# An antibody Fv against a PTS EIIA domain from Nitrobacter vulgaris

The binder covers a surface made of an arginine-rich helical stretch and a neighbouring, partly hydrophobic patch of loops and strand. The target is a PTS EIIA type-2 domain-containing protein from Nitrobacter vulgaris, possibly just one domain of it. All structures and outcomes here are model predictions, with no experimental check.

Target sequence: MQLADYLSEENTLVDVQASTKTDLLSNLCARAAVAASSDEKTVSCEILKREGLGSTGVGGGVAIPHARIPGLKSAFGVLARLQKPIDFEAIDGEPVDIVFLLLLPTATSGEHLNVLAAVARRLRNAEALQALRQAQDGAAFHSAMVA

Starting Fv: VH: EVKLHQSGAELVNPGASVKISCKAPGYSILKFAVEWVKQRPGHGLEWIGEIFAQLGNINYNEKFKDKATFTADTSSNTAYMQLSSLTSDDSAVYYCAKIEPGYWGQGTTVTVSS VL: DIELTQSPSSMYASLGERVTITCKASQDVNNELNWFQQKPGKSPKTLIYHAKKLMDGVPSRFSGSGSGQDYSLIISSLEFEDMGIYYCLQYYDVTITFGGGTKLELK

Co-folded model of the target and the binder:
Amino acid sequence: MQLADYLSEENTLVDVQASTKTDLLSNLCARAAVAASSDEKTVSCEILKREGLGSTGVGGGVAIPHARIPGLKSAFGVLARLQKPIDFEAIDGEPVDIVFLLLLPTATSGEHLNVLAAVARRLRNAEALQALRQAQDGAAFHSAMVA
Amino acid sequence: EVKLHQSGAELVNPGASVKISCKAPGYSILKFAVEWVKQRPGHGLEWIGEIFAQLGNINYNEKFKDKATFTADTSSNTAYMQLSSLTSDDSAVYYCAKIEPGYWGQGTTVTVSS
Amino acid sequence: DIELTQSPSSMYASLGERVTITCKASQDVNNELNWFQQKPGKSPKTLIYHAKKLMDGVPSRFSGSGSGQDYSLIISSLEFEDMGIYYCLQYYDVTITFGGGTKLELK
């Protein structure tokens, strides 16, 4: 599985400013909806609904908000590094600075791809996280995630 | 340090089901993907799949998708693997594990009688 | 699936000898590779994770090296307690796969 198939460079965002979890998710959902040609209200509703079942802040400053989106044909990602870490209600109680928003199709063909698992494994890789945090521009940030 | 503790050995009849538990005392099962692994003499080690309960994410090895079912109970801090429609090929030692850093449960021996 | 080929499948070595066990992946696994030991009748014990990182409590005579497709486990000076079977695993791919193992026996 190649993460580059689900995350293009233009959807990697460095130095994102947000004061709250809700503001961040609204901004990322708006960005993702435009980029994926999906309805923003639908994307925002599904992401917030999933997040309300339990935080996707998995620890180590990382969150992976995700949801299945009606009408989406393939998985679609937006990756952000926050200028200042925010409270994301993460399981370890630490603030989050790396957020991967992942939109998933609802009734996919039998593509056994588990994009969420691939993203989660990459974001537990300490060398990848260090490179993501040290990246000076979007190209370096994208390369650190997908290489 | 994470210590993984599994339920005890099982002797079961063909066609039955068995449910194996995996606990991490003092460490939240939500903080990592719990891996399940099968080991038989002469067949090496085989990854059955994983559950990352915090993300609501479950991955099965295609080979085991009709054999194994993963669940997690956050209130008891326990992950489970259920094996169904047991045959002699299912007689093995089963491990739960964490991969990075790597920790293994003590193993659960399942013996399917003939 | 990513295939891991361990070499040798078994070997004899003397106490104090330097032992090298290799694991070749069918594709680049980006250091997402662990080494573990299993003694007869016991559960696996991870020695090295992320190709080169030593687990707490594992003796410093163990080390990992390599990158890309080619990885090695090194025991700098073999001790009696090091007898057992050594395995690699990769977790770069969603499907985790294991090497066939290397049985290490003392002369």

Numbering runs sequentially along each chain, not by an antibody scheme. At the start, the heavy chain lies over target T56, V58, I64, H66 and I91 and reaches N114 and L116. The light chain meets target A118, R121, N125 and E127, and heavy-chain E50 forms a salt bridge with target R121. Each mutant is built on the running best and compared with it.

## CDR-H1 and CDR-L3

The first mutant is heavy-chain L30Q/F32Y. L30 rests against target I91, while F32 has no consistent contact with the target. Predicted binding is weaker, and the starting design remains the running best. Q30 still meets I91, and Y32 only grazes target R124. A polar amide may be a poorer neighbour for isoleucine than leucine is, but the two mutations cannot be judged separately.

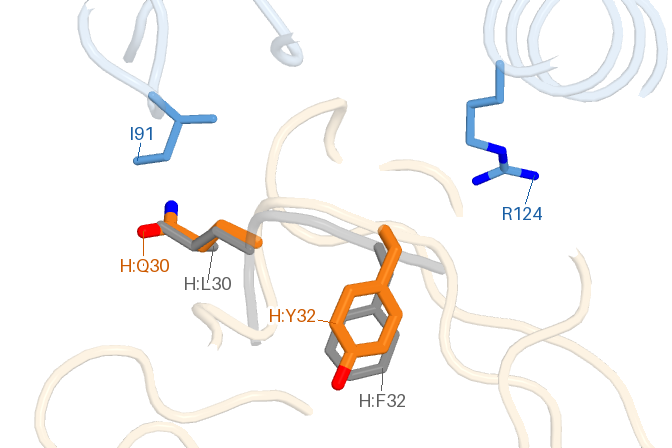
Heavy-chain L30Q/F32Y near target I91 and R124, with old side chains in gray, new ones in orange and target residues in blue. Dashes in these pictures mark polar contacts in a single prediction; the discussion ignores those that don't recur across predictions.

Light-chain V94P changes a CDR-L3 valine that touches target A118 and hydrogen-bonds to target R121 through its backbone. The result is a predicted gain, and this mutant becomes the running best. P94 keeps the bond to R121 and now contacts target M1. Proline restricts the backbone, so it may hold the loop in a shape suited to that bond.

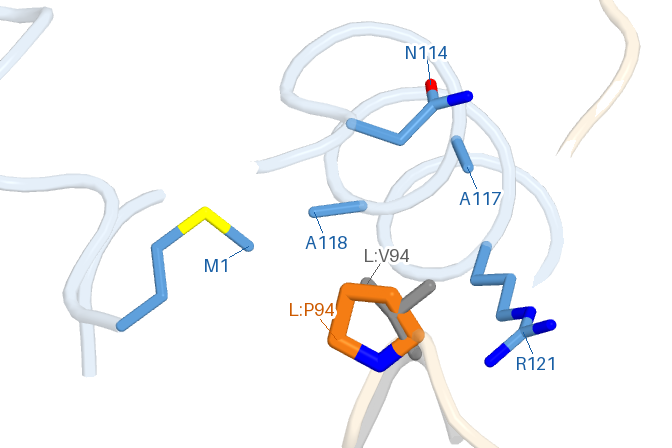
Light-chain V94P with target M1, N114, A117, A118 and R121.

Heavy-chain L30V alters a leucine that only brushes target I91 in the running best. It is expected to reduce affinity and is set aside. V30 has no consistent target contact, although light-chain P94 picks up target N114. The shorter side chain probably cannot reach I91, but so marginal a contact is a thin explanation.

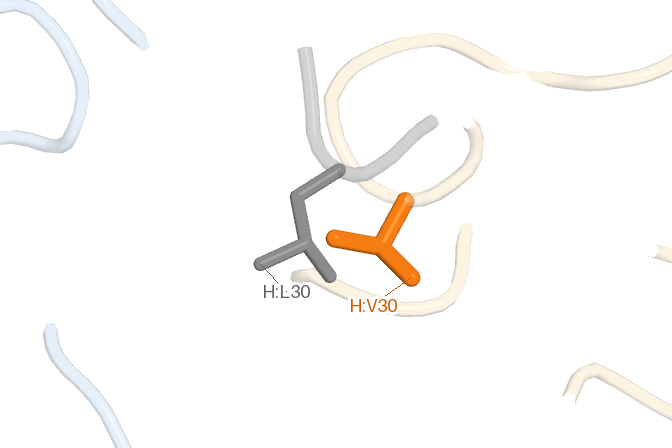
Heavy-chain L30V, with no target residue near enough to be drawn.

## Around target N114 and R121

Heavy-chain N57V replaces a CDR-H2 asparagine that hydrogen-bonds to target N114 and lies against target L116. Predicted binding is much weaker, so N57 stays. V57 touches target L116 and A117 but makes no hydrogen bond, and the contact with N114 passes from heavy-chain N59 to light-chain P94. In this setting, a short branched side chain may offer too little hydrophobic contact to pay for the lost polar one.

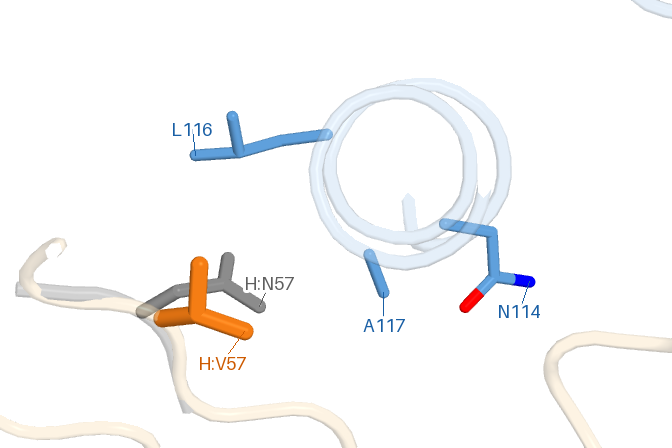
Heavy-chain N57V with target N114, L116 and A117.

In light-chain I96W, the residue replaced is an isoleucine lying against target R121. A large predicted loss follows, and the mutant is dropped. The complex cannot be modelled with confidence, so there are no new contacts to read. The bulky indole may crowd an arginine that also engages heavy-chain E50 and the CDR-L3 backbone.

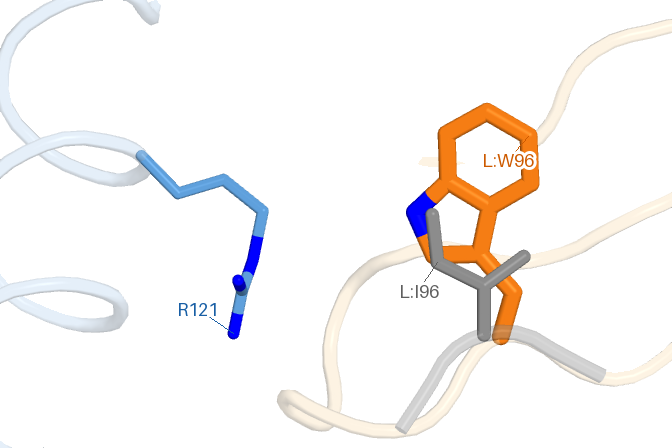
Light-chain I96W beside target R121.

Light-chain D93T changes an aspartate whose contact is a backbone hydrogen bond to target R121. Predicted binding is weaker, and D93 is retained. T93 makes the same bond, so the contacts do not account for the difference.

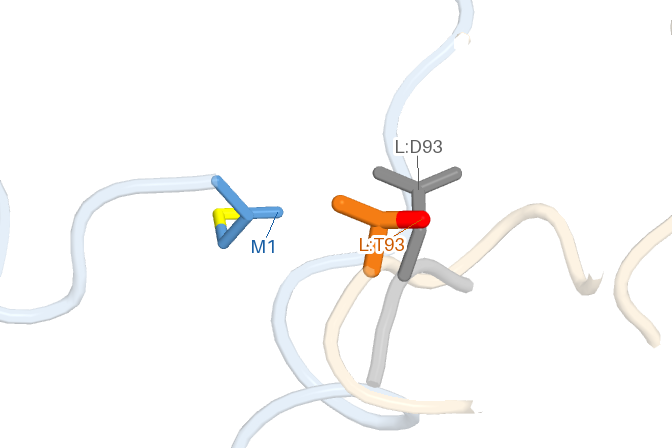
Light-chain D93T with target M1.

Light-chain I96H puts histidine in place of the isoleucine next to target R121. This is expected to reduce affinity sharply and is not carried forward. As with tryptophan, no reliable arrangement of the complex emerges. Histidine is much smaller than tryptophan, so bulk alone is an unlikely cause. The site may need a nonpolar, aliphatic shape against the arginine, which neither ring provides.

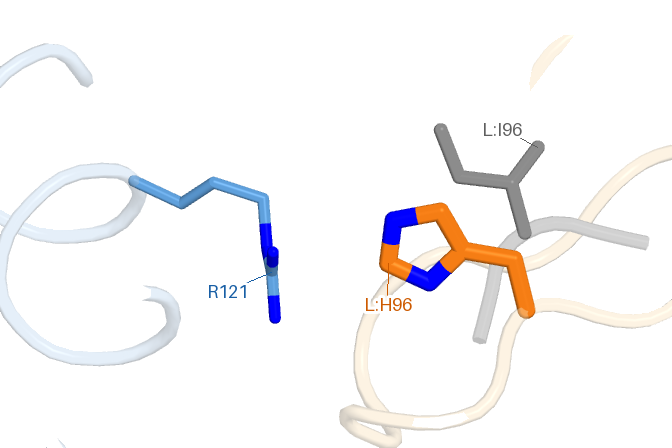
Light-chain I96H beside target R121.

## CDR-H2 and the loop-and-strand patch

The next mutant combines heavy-chain L55F with light-chain Y92I. L55 nestles among target T56, V58, I64, H66 and L116, and its backbone hydrogen-bonds to target R50 and H66. Y92 makes only a glancing contact with target R122. Predicted binding is far weaker, and both mutations are discarded. The model cannot place this binder with confidence. Phenylalanine may not fit the close surroundings of L55, although the loss of the tyrosine could also contribute.

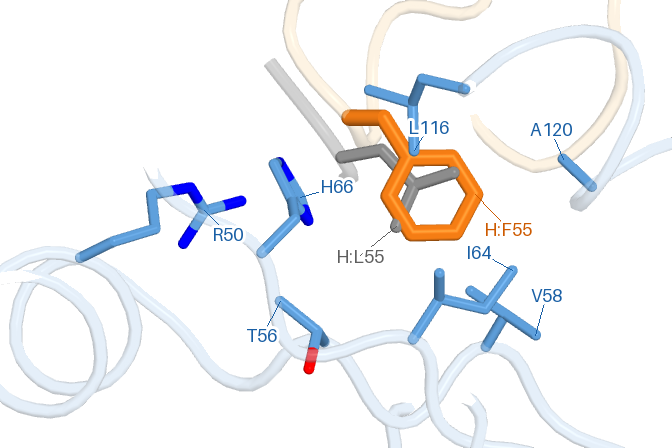
Heavy-chain L55F among target R50, T56, V58, I64, H66, L116 and A120.

Heavy-chain Q54K/N57L changes both sides of L55. Q54 touches target I91 and hydrogen-bonds to the backbone of target S55, while its own backbone bonds to target R50. N57 has its hydrogen bond to target N114 and its contact with L116. Predicted binding is stronger, and the pair enters the running best.

K54 keeps the bonds to R50 and S55, though not the I91 contact in this model. L57 lies against target L116 and A117, and the N114 contact again passes from heavy-chain N59 to light-chain P94. These changes closely resemble those of N57V, so the contacts alone do not explain the opposite outcome. Leucine may fill the space better than valine, or lysine may supply the gain, but neither is tested alone.

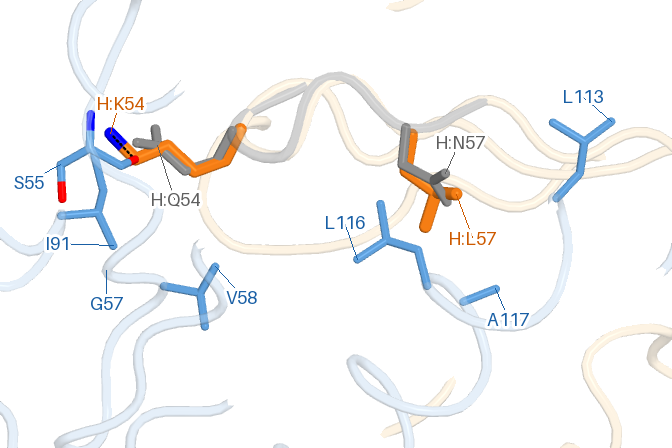
Heavy-chain Q54K/N57L with target S55, G57, V58, I91, L113, L116 and A117.

Heavy-chain G56D adds a side chain where glycine just grazes target R50. Predicted binding is essentially unchanged, and G56 stays. D56 lies against R50 and forms a salt bridge with it. The cost of desolvating the charges, or of giving up glycine's backbone freedom, may cancel the benefit.

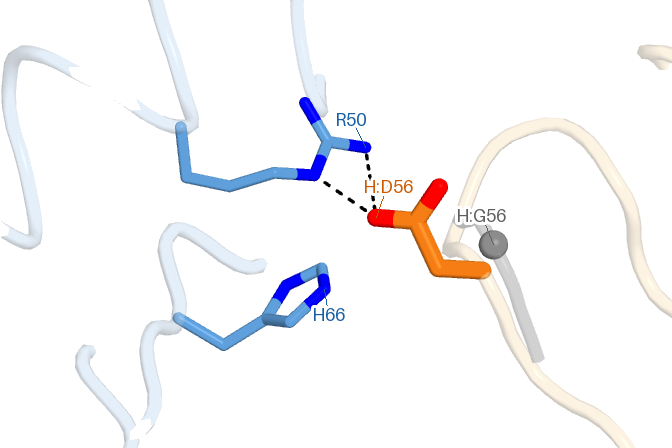
Heavy-chain G56D with target R50 and H66.

## The loops facing target R121 to E127

Light-chain D93G removes the side chain from a residue whose backbone bonds to target R121. The outcome is a predicted loss, leaving the running best as it is. G93 preserves the bond. Glycine might loosen the loop, but that would not explain the earlier threonine result, and the contacts offer no common cause.

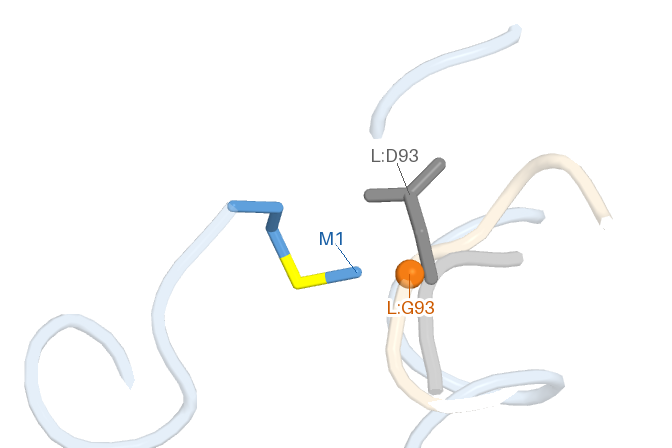
Light-chain D93G with target M1.

Heavy-chain L57V is next paired with light-chain E32Y. L57 touches target L116 and A117, while E32, in CDR-L1, forms a salt bridge with target R122 and a hydrogen bond with target N125. No clear change in affinity is predicted, and neither mutation is kept.

V57 retains the leucine's partners, and Y32 hydrogen-bonds to R122 while lying against both R122 and N125. Elsewhere, heavy-chain F52 gains contact with target R124, heavy-chain E100 bonds to N125, and light-chain N30 bonds to the backbone of target A147. In exchange, heavy-chain K54 loses its bond to target R50, and heavy-chain L55 loses its contact with target I64 and its bond to H66. Gains on one side may offset losses on the other, so neither mutation is necessarily neutral alone.

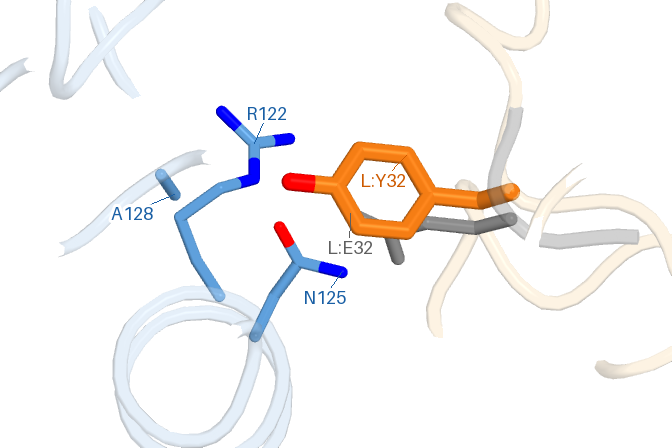
Light-chain E32Y with target R122, N125 and A128.

Light-chain E32D shortens the glutamate that pairs with target R122 and hydrogen-bonds to target N125. It is expected to enhance affinity greatly and joins the running best. D32 gives up the salt bridge but keeps the bond to N125 and now sits against that residue. Light-chain N30 also bonds to N125 through both backbone and side chain. Heavy-chain N59 gains target A117, while heavy-chain L30 loses target I91 and light-chain P94 loses target N114. The shorter acid probably lets CDR-L1 settle closer around N125, which appears to be worth more than the salt bridge.

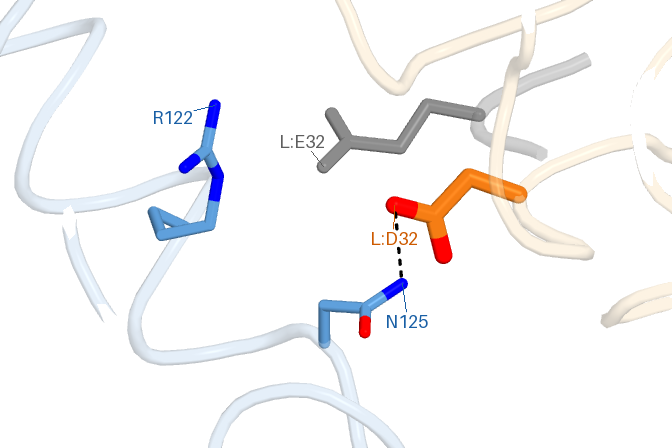
Light-chain E32D with target R122 and N125.

Heavy-chain I99L changes a CDR-H3 residue that has no consistent target contact. Predicted binding stays about level, so I99 is retained. L99 only skims target R124, probably too lightly to matter.

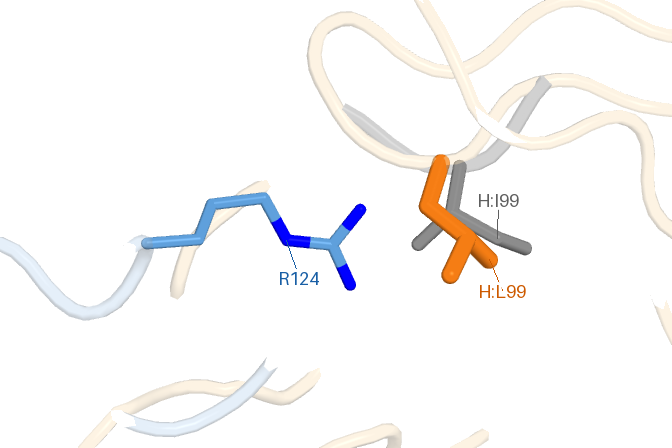
Heavy-chain I99L near target R124.

Another mutant joins heavy-chain N59S with light-chain D32L. N59 touches target A117, and D32 both lies against and hydrogen-bonds to target N125. The pair brings a large predicted loss and is set aside. S59 and L32 hardly reach those partners. Light-chain N30 loses its bonds to N125, and light-chain N31 loses contact with target E127. Light-chain H50 gains a bond to N125 and heavy-chain L30 regains target I91, apparently without making up the difference. Leucine cannot hydrogen-bond as aspartate does, which plausibly undoes the polar network, though N59S may share the blame.

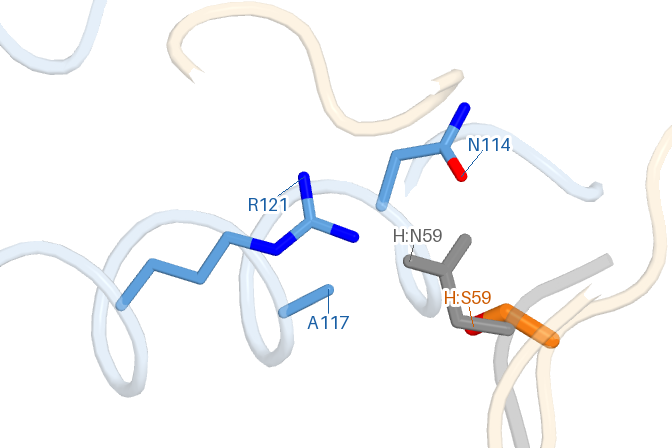
Heavy-chain N59S with target N114, A117 and R121.

Light-chain D93T is tried again, now alongside heavy-chain Q54K/N57L and light-chain E32D, with D93 still bonding to target R121 through its backbone. This time predicted binding is about the same, and D93 stays. T93 again keeps the bond. The effect of this side chain seems to depend on the rest of the interface, in a way the contacts do not reveal.

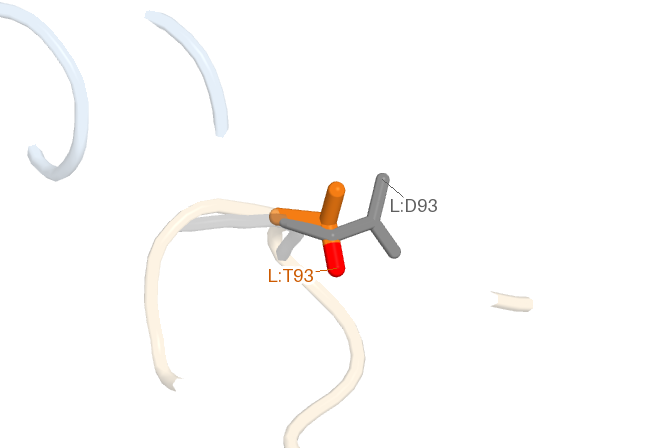
Light-chain D93T, with no target residue close enough to appear.

## The whole interface

The best design overall carries heavy-chain Q54K/N57L and light-chain E32D/V94P. Its interface is modelled with confidence, and its predicted binding is much stronger than that of the starting Fv.

Final Fv: VH: EVKLHQSGAELVNPGASVKISCKAPGYSILKFAVEWVKQRPGHGLEWIGEIFAKLGLINYNEKFKDKATFTADTSSNTAYMQLSSLTSDDSAVYYCAKIEPGYWGQGTTVTVSS VL: DIELTQSPSSMYASLGERVTITCKASQDVNNDLNWFQQKPGKSPKTLIYHAKKLMDGVPSRFSGSGSGQDYSLIISSLEFEDMGIYYCLQYYDPTITFGGGTKLELK

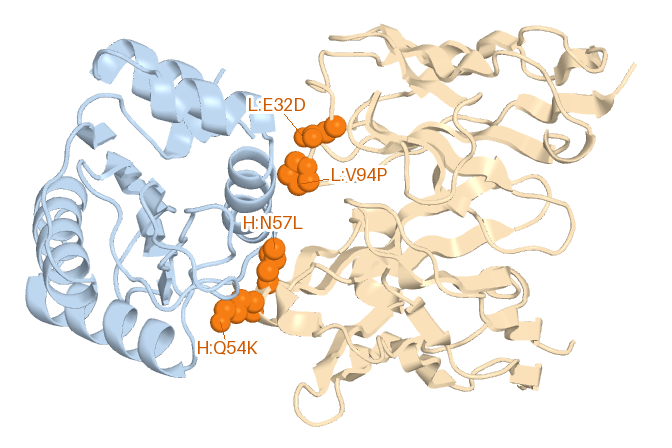
The final complex, with the target in pale blue, the binder in pale orange and the side chains that differ from the start as orange spheres.

The predictions favor a close fit around target R121. Heavy-chain E50 supplies its salt bridge, and the backbones of light-chain Y91, D93 and P94 supply hydrogen bonds. Proline is preferred to valine at light-chain 94, and isoleucine to either tryptophan or histidine at 96. Aspartate remains the safest choice at light-chain 93.

Around target N125, they favor short polar side chains, with light-chain D32 and N30 bonding to it while light-chain N31 and H50 bond to target E127. A salt bridge is not automatically useful: trading away the one to target R122 accompanies a large predicted gain, and adding one to target R50 brings none.

On the heavy-chain side, the favored design has aliphatic L55 against target T56, V58, I64 and H66, and L57 against target L116 and A117. L57 is supported only together with K54, which bonds to target R50 and S55 and, with heavy-chain K31, touches I91 in the final model. The predictions argue against heavy-chain N57V alone and against valine at heavy-chain 30. Phenylalanine at heavy-chain 55 and leucine at light-chain 32 also call for caution, although each is tested only alongside another mutation.